Side-chain replacements in a nanobody directed at a cyclophilin TM1367-like protein

The target was a cyclophilin TM1367-like domain-containing protein from an unclassified Desulfotomaculum.

Target sequence (possibly a single domain of the protein): MKIIIESGASSWQATINQTPTGQLIFEALPFKCTANRWGKEIYFIIPVAADLEPGSTNVVSKGDLGYWPTGNAFCIFFGATPISEGNKIVAASAVNIFGSIAGDLESLDQVADGDEIYVKKA

Starting nanobody (numbered sequentially along the chain): QVQLQESGGGLVQPGGSLRLSCAASGSSISSNFVGWYRQAPGKQREPVAISVSEDKAHYAEPVKGRFTISRDNAQNKVYLQMNSLKPEDTAVYYCWLLDLRRGRMSWGQGTQVTVSS

Predicted structure:
């Protein structure tokens, strides 16, 4: 399932997987939200509630899309967070990995606290 | 063992204000995430506010502009200032702490907020 993430003049394509969380998020699109930064992570609160699933993890990969139940948050991981160690990217707590973002991950760094994020079906 | 104790709930009329307080022990709030959830009867628990650091907080859309989360790191307390209260804000409010070093979340027993005319 393909989606588009937009902020300012930039856009990124992403794919949502077939997990229960992925399906809930896809069905709830579109979202218009306010971005929050935590190191090389962007997250924003969405109107989707989901519990942790089998396969949830707090060690993630560059480009992962995670759902953080604690904050009902859509998370975009593109580098080290403040608690990351070595080459590992570490989320604040376990997340459901529900997709991946493609393209120029470095350009995500331009998204700042308070920037508008728009997520829609491709 | 982390313990959280909420206080400051009560009955208030629409348009009124309340300030909730949360006293934490067993872990320091200064290096951790803290926040508030709420749960109304017959509804799922939902986030209200998240404090990432002393100067950085995020709010759920229904409360943005009306509620303010704050910290007192010296007293190890978290607050939620709730202004312009609406009947839809009626819920039990829970303080929580996420211990980032351990990846472990703790929450309190909750305090009731009732907004009715």
């Amino acid at each position: 399932m393909k989606i588009i993430i937009e902020s300012g003049a930039s856009s990124w394509q992403a794919t949502i997987n077939q997990t229960p969380t992925g399906q809930l998020i896809f069905e709830a699109l579109p979202f218009k939200c306010t971005a929050n930064r935590w190191g090389k992570e962007i997250y924003f609160i969405i109107p989707v509630a989901a519990d942790l699933e089998p396969g949830s993890t707090n060690v993630v990969s560059k480009g992962d899309l995670g759902y953080w139940p604690t904050g009902n948050a859509f998370c975009i991981f593109f580098g080290a967070t403040p608690i990351s160690e070595g080459n590992k990217i570490v989320a604040a707590s376990a997340v459901n990995i529900f997709g991946s973002i493609a393209g120029d991950l470095e350009s995500l760094d331009q998204v700042a606290d308070g920037d508008e994020i728009y997520v829609k079906k491709a | 063992q982390v313990q959280l104790q909420e206080s400051g709930g009560g009955l208030v009329q629409p348009g009124g204000s309340l300030r909730l307080s949360c006293a934490a022990s067993g872990s320091s709030i200064s290096s951790n995430f803290v926040g508030w959830y709420r749960q109304a009867p017959g509804k799922q628990r939902e986030p209200v506010a998240i404090s990432v650091s002393e100067d950085k907080a995020h709010y759920a859309e229904p409360v943005k502009g009306r509620f303010t989360i704050s910290r007192d790191n010296a007293q190890n307390k978290v607050y939620l200032q709730m202004n312009s209260l609406k009947p839809e804000d009626t819920a039990v409010y829970y303080c929580w702490l996420l211990d980032l070093r351990r990846g472990r979340m703790s929450w309190g027993q909750g305090t009731q907020v009732t907004v009715s005319s």

All structures and binding outcomes described here are computed predictions, and none has been checked by experiment.

Trial 1. F33Y, in the nanobody's CDR1, reduced predicted binding relative to the starting design, which served as the first reference. Phe33 had packed against Trp38, Trp68 and Ala92 of the target, whereas the tyrosine variant could not be placed with confidence. The added hydroxyl may have been hard to accommodate among these largely nonpolar neighbours.

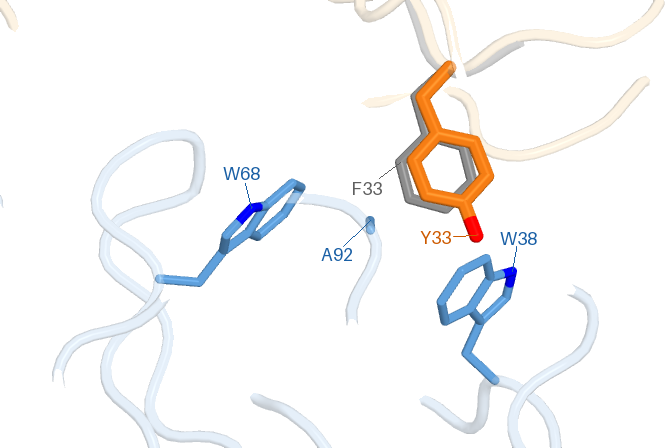
F33Y, laid onto the earlier design's pose, beside target Trp38, Trp68 and Ala92, with the old side chain gray, the new one orange and target residues blue. Throughout, dashed lines are the polar contacts of just the one model drawn; a bond that most other predictions lack is treated as absent in the text.

Trial 2. With R102P, in CDR3, computed binding went up. Neither arginine nor proline made a steady contact with the target, but the nanobody's nearby Leu100 gained packing against target Trp38. Proline restricts the backbone, so it may have helped indirectly by shaping the loop. This variant became the reference.

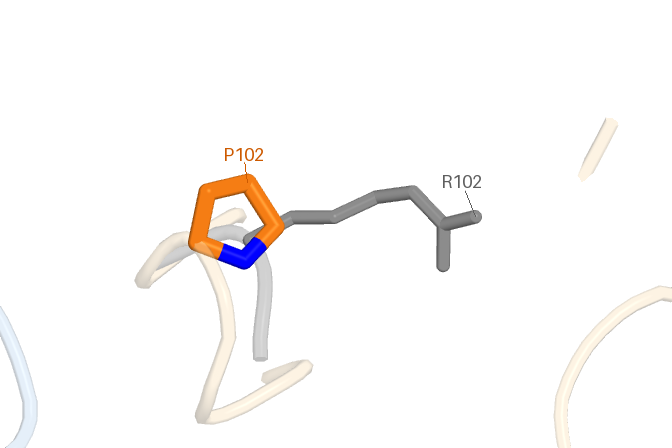
R102P, with no target residue close enough to be drawn.

Trial 3. The CDR3 replacement L98W was predicted to bind far more weakly than the reference. Leu98 had rested against Ala92 and Ser93 in a target loop, and with tryptophan no reliable binding arrangement emerged. The indole was probably too bulky for the space leucine had occupied.

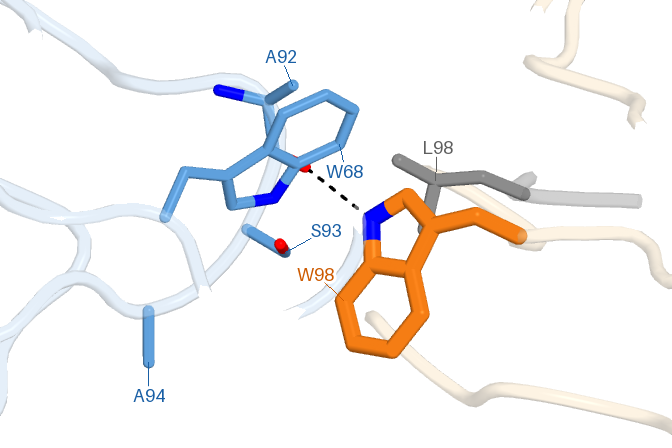
L98W with target Trp68, Ala92, Ser93 and Ala94.

Trial 4. F33I greatly reduced predicted binding. The aromatic ring that had met target Trp38, Trp68 and Ala92 gave way to a smaller, β-branched side chain, and the modelled complex became uncertain. Since isoleucine is also nonpolar, hydrophobicity alone seemed insufficient here.

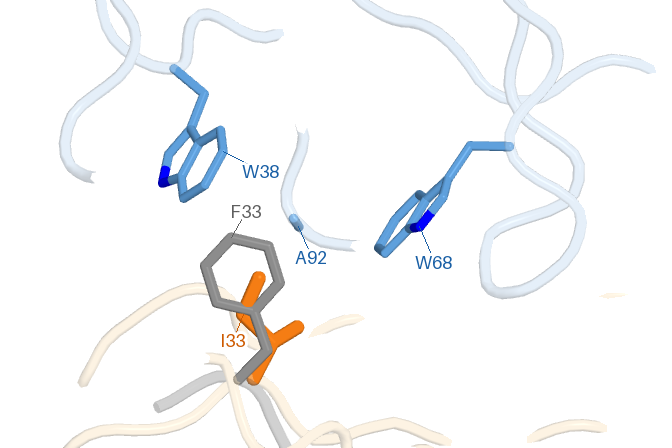
F33I with target Trp38, Trp68 and Ala92.

Trial 5. K56S, in CDR2, lowered computed binding. Lys56 had formed a salt bridge with target Asp113 and a hydrogen bond to the backbone of target Arg37. The serine variant had no dependable pose, which suggested that a short, neutral side chain could not make up for those links in this reference.

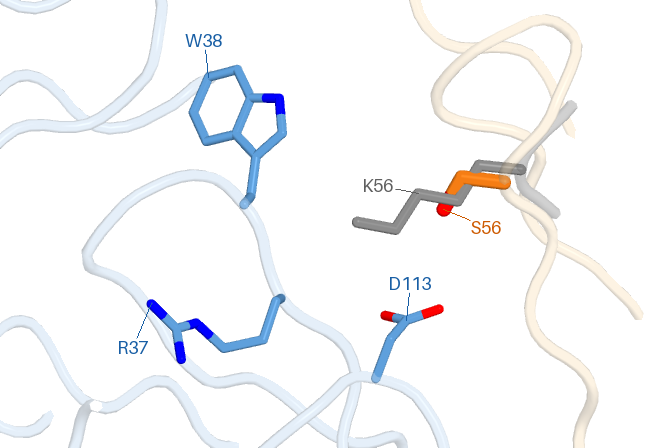
K56S with target Arg37, Trp38 and Asp113.

Trial 6. The replacement W96T, at the base of CDR3, was expected to hurt binding. Trp96 had packed against target Thr70, and without it the nanobody's position on the target was unclear. Threonine offers only a fraction of the indole's surface and may have left a gap.

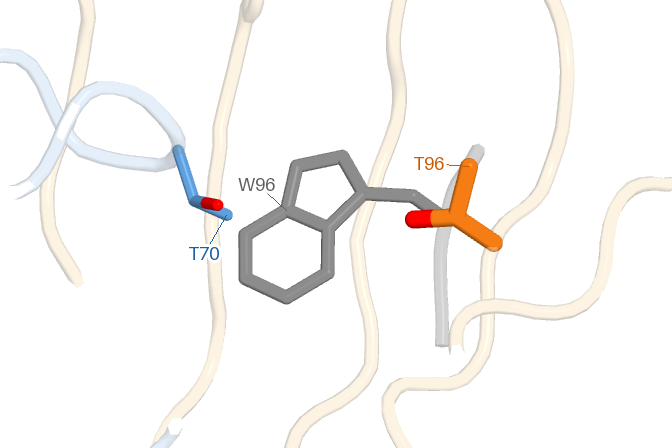
W96T with target Thr70.

Trial 7. Computed binding fell sharply with L100A, in CDR3. In the reference, Leu100 reached Trp38, Ile83 and Ala92 of the target, while the alanine variant yielded no trustworthy complex. A lone methyl group presumably could not span this hydrophobic patch.

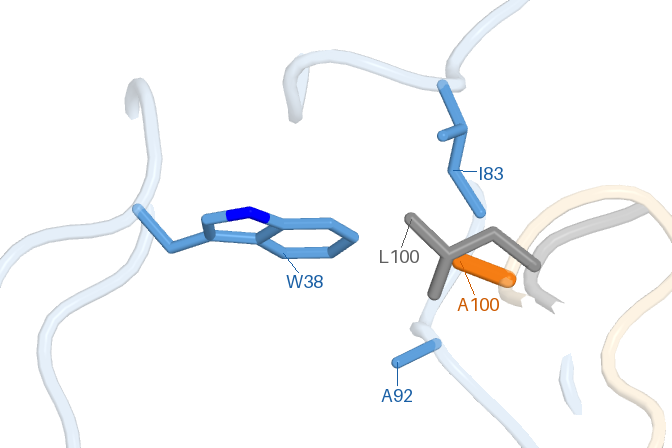
L100A with target Trp38, Ile83 and Ala92.

Trial 8. F33I and L100I together greatly reduced predicted binding. The original residues had shared target Trp38 and Ala92, with Phe33 also touching Trp68 and Leu100 touching Ile83. The double variant could not be positioned reliably. Because F33I alone had already caused a large predicted loss, the effect of isoleucine at position 100 remained unknown.

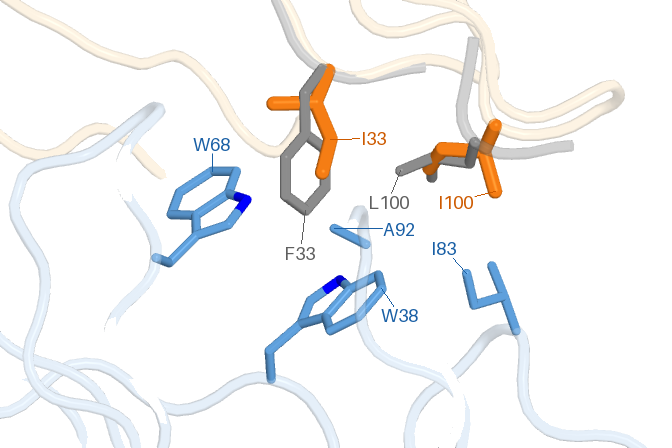
F33I and L100I, laid onto the earlier design's pose, with target Trp38, Trp68, Ile83 and Ala92.

Trial 9. The F33L variant was predicted to bind much more weakly. No credible arrangement took the place of Phe33's packing on target Trp38, Trp68 and Ala92. Leucine lacks the β-branch of isoleucine yet also fared badly, pointing to a need for the size and flat face of the phenyl ring.

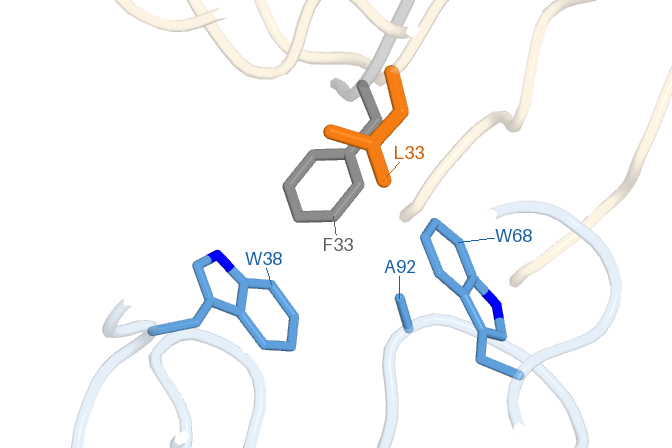
F33L with target Trp38, Trp68 and Ala92.

Trial 10. V52I and H58N, both in CDR2, greatly improved predicted binding. Val52 had only grazed target Tyr43, whereas Ile52, one carbon larger, packed against both Tyr43 and Trp38. His58 had packed against and hydrogen-bonded to target Asn36 and Tyr43. Asn58 kept the packing and the bond to Asn36, but traded the bond to Tyr43 for bonds to the target backbone at Thr34 and Ile45. The nanobody's Pro47 and Ile50 also gained packing on Ile45. CDR2 appeared to sit more snugly on the target's strands, although this trial could not divide the credit between the replacements. Both were carried into the new reference.

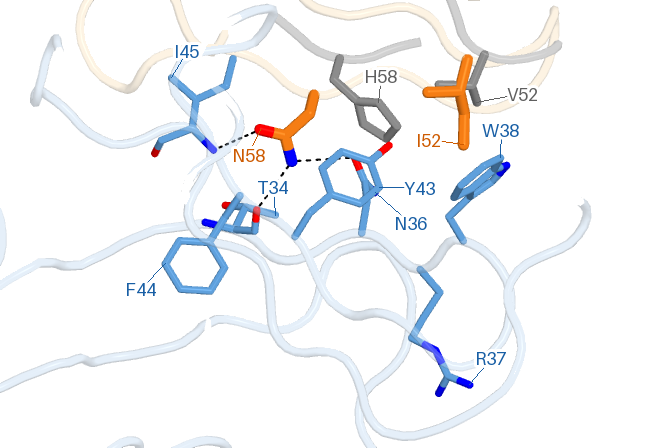
V52I and H58N with target Thr34, Asn36, Trp38, Tyr43 and Ile45.

Trial 11. W96F sent computed binding steeply down. Trp96 had still been packing on target Thr70, and the phenylalanine variant had no well-defined placement. As with threonine, the smaller side chain may have left space unfilled, and keeping an aromatic ring was evidently not enough.

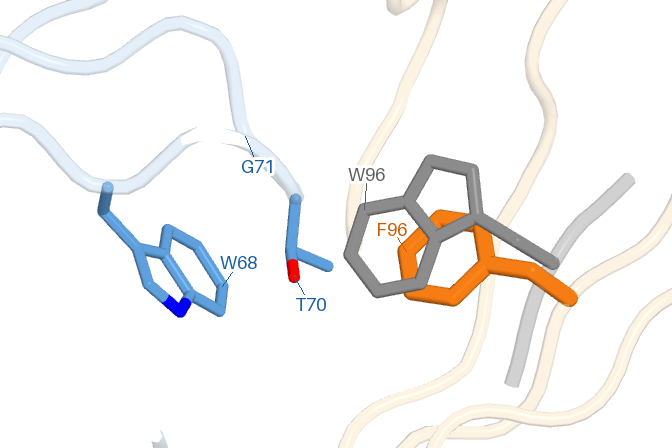
W96F with target Trp68, Thr70 and Gly71.

Trial 12. Predicted binding was much reduced by I52E. Glutamate retained isoleucine's packing on target Trp38 and Tyr43 and even added hydrogen bonds to Asn36 and Tyr43. However, it brought a negative charge close to target Asp113, and the nanobody's Lys56 lost its packing on that aspartate. Repulsion and the cost of partly burying a carboxylate probably outweighed the new bonds.

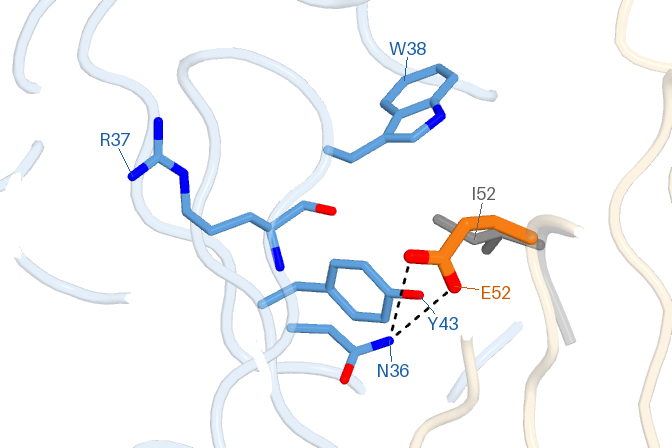
I52E with target Asn36, Arg37, Trp38 and Tyr43.

Trial 13. I50R in CDR2, combined with R101Q in CDR3, was expected to hurt binding severely. Ile50 had packed on target Ile45 and Gly71, while Arg101 had only brushed Ile83 and Glu85. The variant's binding mode was unresolved. A long, charged side chain at the nonpolar site of Ile50 was a plausible cause, but neither replacement was tested alone.

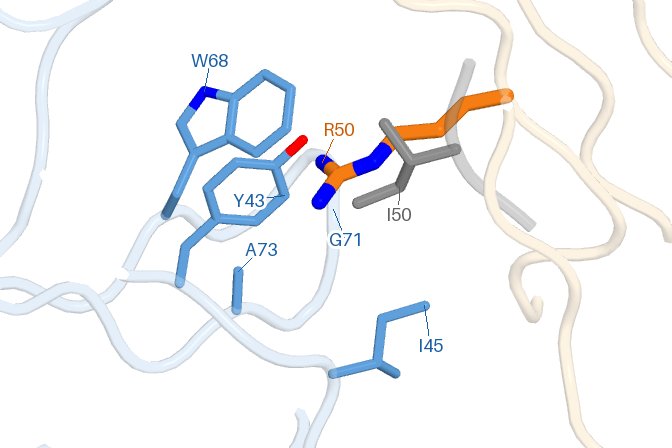
I50R with target Tyr43, Ile45, Trp68, Gly71 and Ala73.

Trial 14. With F33R and the CDR2 replacement Y59G, computed binding dropped far below the reference. Phe33 had lain against target Trp38, Trp68 and Ala92, whereas Tyr59 had scarcely reached Ile45. No convincing pose was found. Losing the phenyl ring could account for this, as in earlier trials, though glycine might also have loosened CDR2.

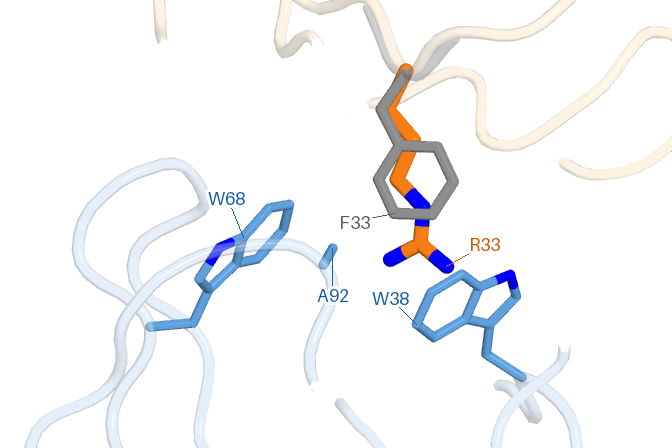
F33R, laid onto the earlier design's pose, with target Trp38, Trp68 and Ala92.

Trial 15. N58H, which restored histidine while keeping Ile52, greatly reduced predicted binding. Histidine bonded to target Asn36 and Tyr43 as before, but the backbone bonds to Thr34 and Ile45 disappeared. Packing was also lost between the nanobody's Ile50, Ile52 and Lys56 and target Ile45, Tyr43 and Asp113, respectively. This isolated the value of Asn58 in this background. Its compact amide, both a donor and an acceptor, probably allowed neighbouring residues to approach more closely.

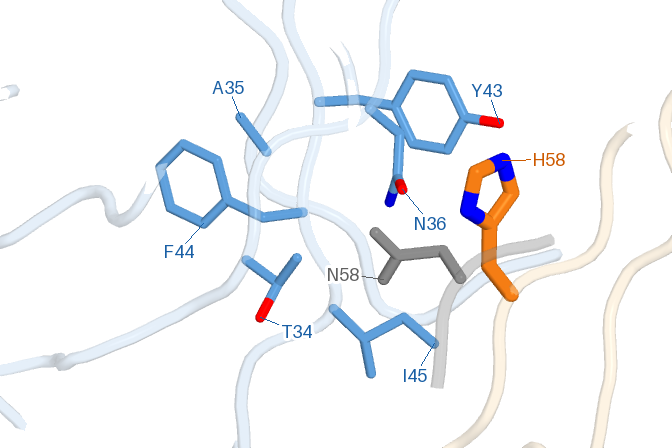
N58H with target Thr34, Asn36, Tyr43 and Ile45.

Trial 16. K56S, applied to the present reference, was predicted to bind more tightly. Lysine's salt bridge and packing with target Asp113 were lost, along with its bond to the Arg37 backbone, but Ser56 formed hydrogen bonds to Asn36 and Asp113. The same replacement had lowered computed binding in trial 5, before Ile52 and Asn58 were present. Those residues may have seated CDR2 so that a short hydroxyl side chain could reach its partners. This variant became the reference.

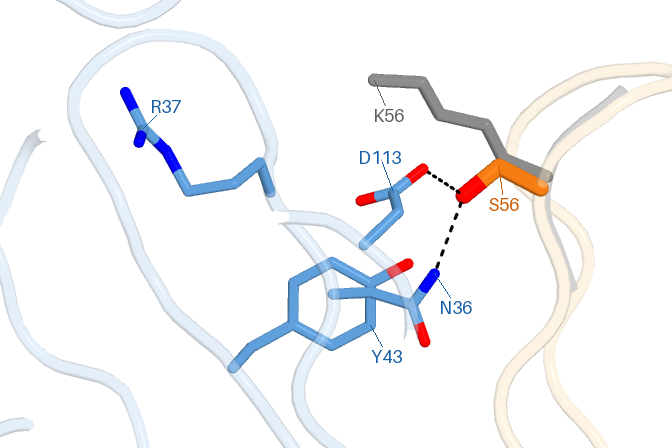
K56S with target Asn36, Arg37, Tyr43 and Asp113.

Trial 17. Repeating F33L on this reference produced a large fall in computed binding. Phe33 had kept its contacts with target Trp38, Trp68 and Ala92, and the leucine variant again could not be placed with any certainty. The remodelled CDR2 apparently did not relieve the need for the phenyl ring.

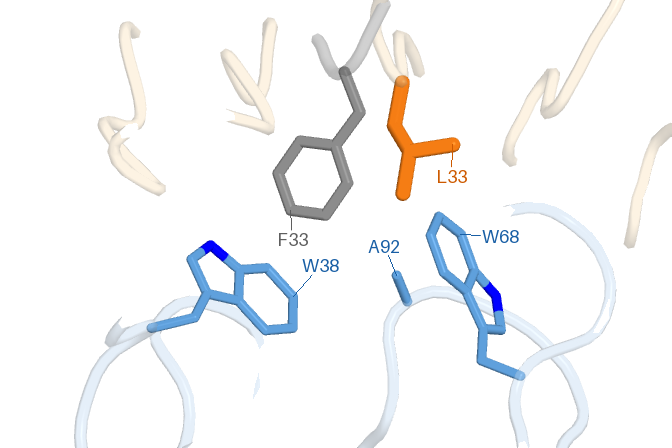
F33L with target Trp38, Trp68 and Ala92.

Trial 18. The pair Y59W and W96M was predicted to bind far more weakly. Tyr59 had made only marginal contact with target Ile45, while Trp96 had packed on both Trp68 and Thr70. The resulting complex was poorly defined. Loss of the indole at position 96 would fit the threonine and phenylalanine results, but a contribution from Y59W could not be excluded.

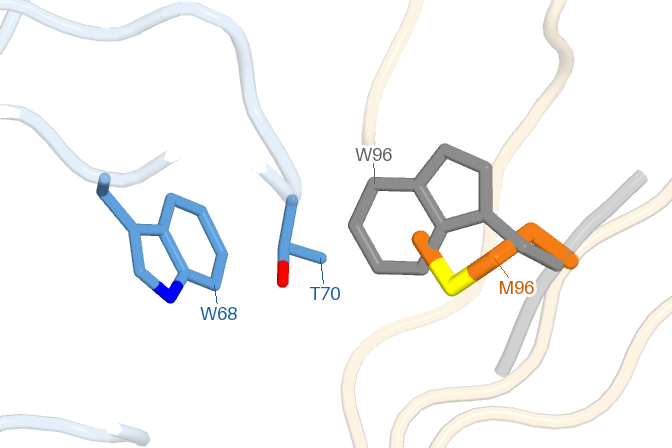
W96M with target Trp68 and Thr70.

The best design overall was the reference from trial 16, carrying V52I, K56S, H58N and R102P. It had a confidently modelled interface and was predicted to bind far more tightly than the starting nanobody.

Final sequence: QVQLQESGGGLVQPGGSLRLSCAASGSSISSNFVGWYRQAPGKQREPVAISISEDSANYAEPVKGRFTISRDNAQNKVYLQMNSLKPEDTAVYYCWLLDLRPGRMSWGQGTQVTVSS

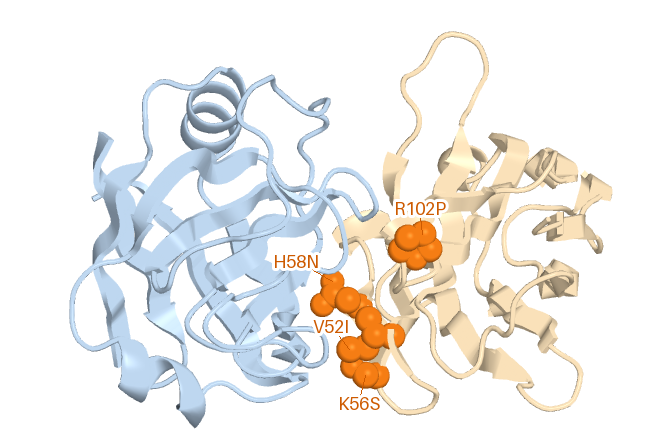
The whole final complex, with the target pale blue, the nanobody pale orange and the side chains that differ from the start as orange spheres.

On the target's hydrophobic surface around Trp38, Trp68, Thr70 and Ala92, the predictions favored closely fitting nonpolar side chains: phenylalanine at nanobody position 33, tryptophan at 96 and leucine at 98 and 100. Proline was favored at 102, probably for its effect on the loop. The nanobody's Met105 also packed on Thr70, though it was never varied.

Along the target's strands, the favored CDR2 had isoleucines at 50 and 52, covering Ile45, Trp38 and Tyr43, and asparagine at 58, bonding to Asn36 and the backbone of Thr34 and Ile45. Serine at 56, linking Asn36 and Asp113, was preferred to lysine only once Ile52 and Asn58 were in place. The untested framework residues Pro47 and Lys64 added packing on target Ile45 and Asn72 and a hydrogen bond to Thr34, respectively.

The predictions argued against replacing Phe33, even with tyrosine or an aliphatic residue, and against shrinking the side chain at 96 or 100, enlarging it at 98, returning to histidine at 58, or placing a negative charge at 52, near the target's Asp113.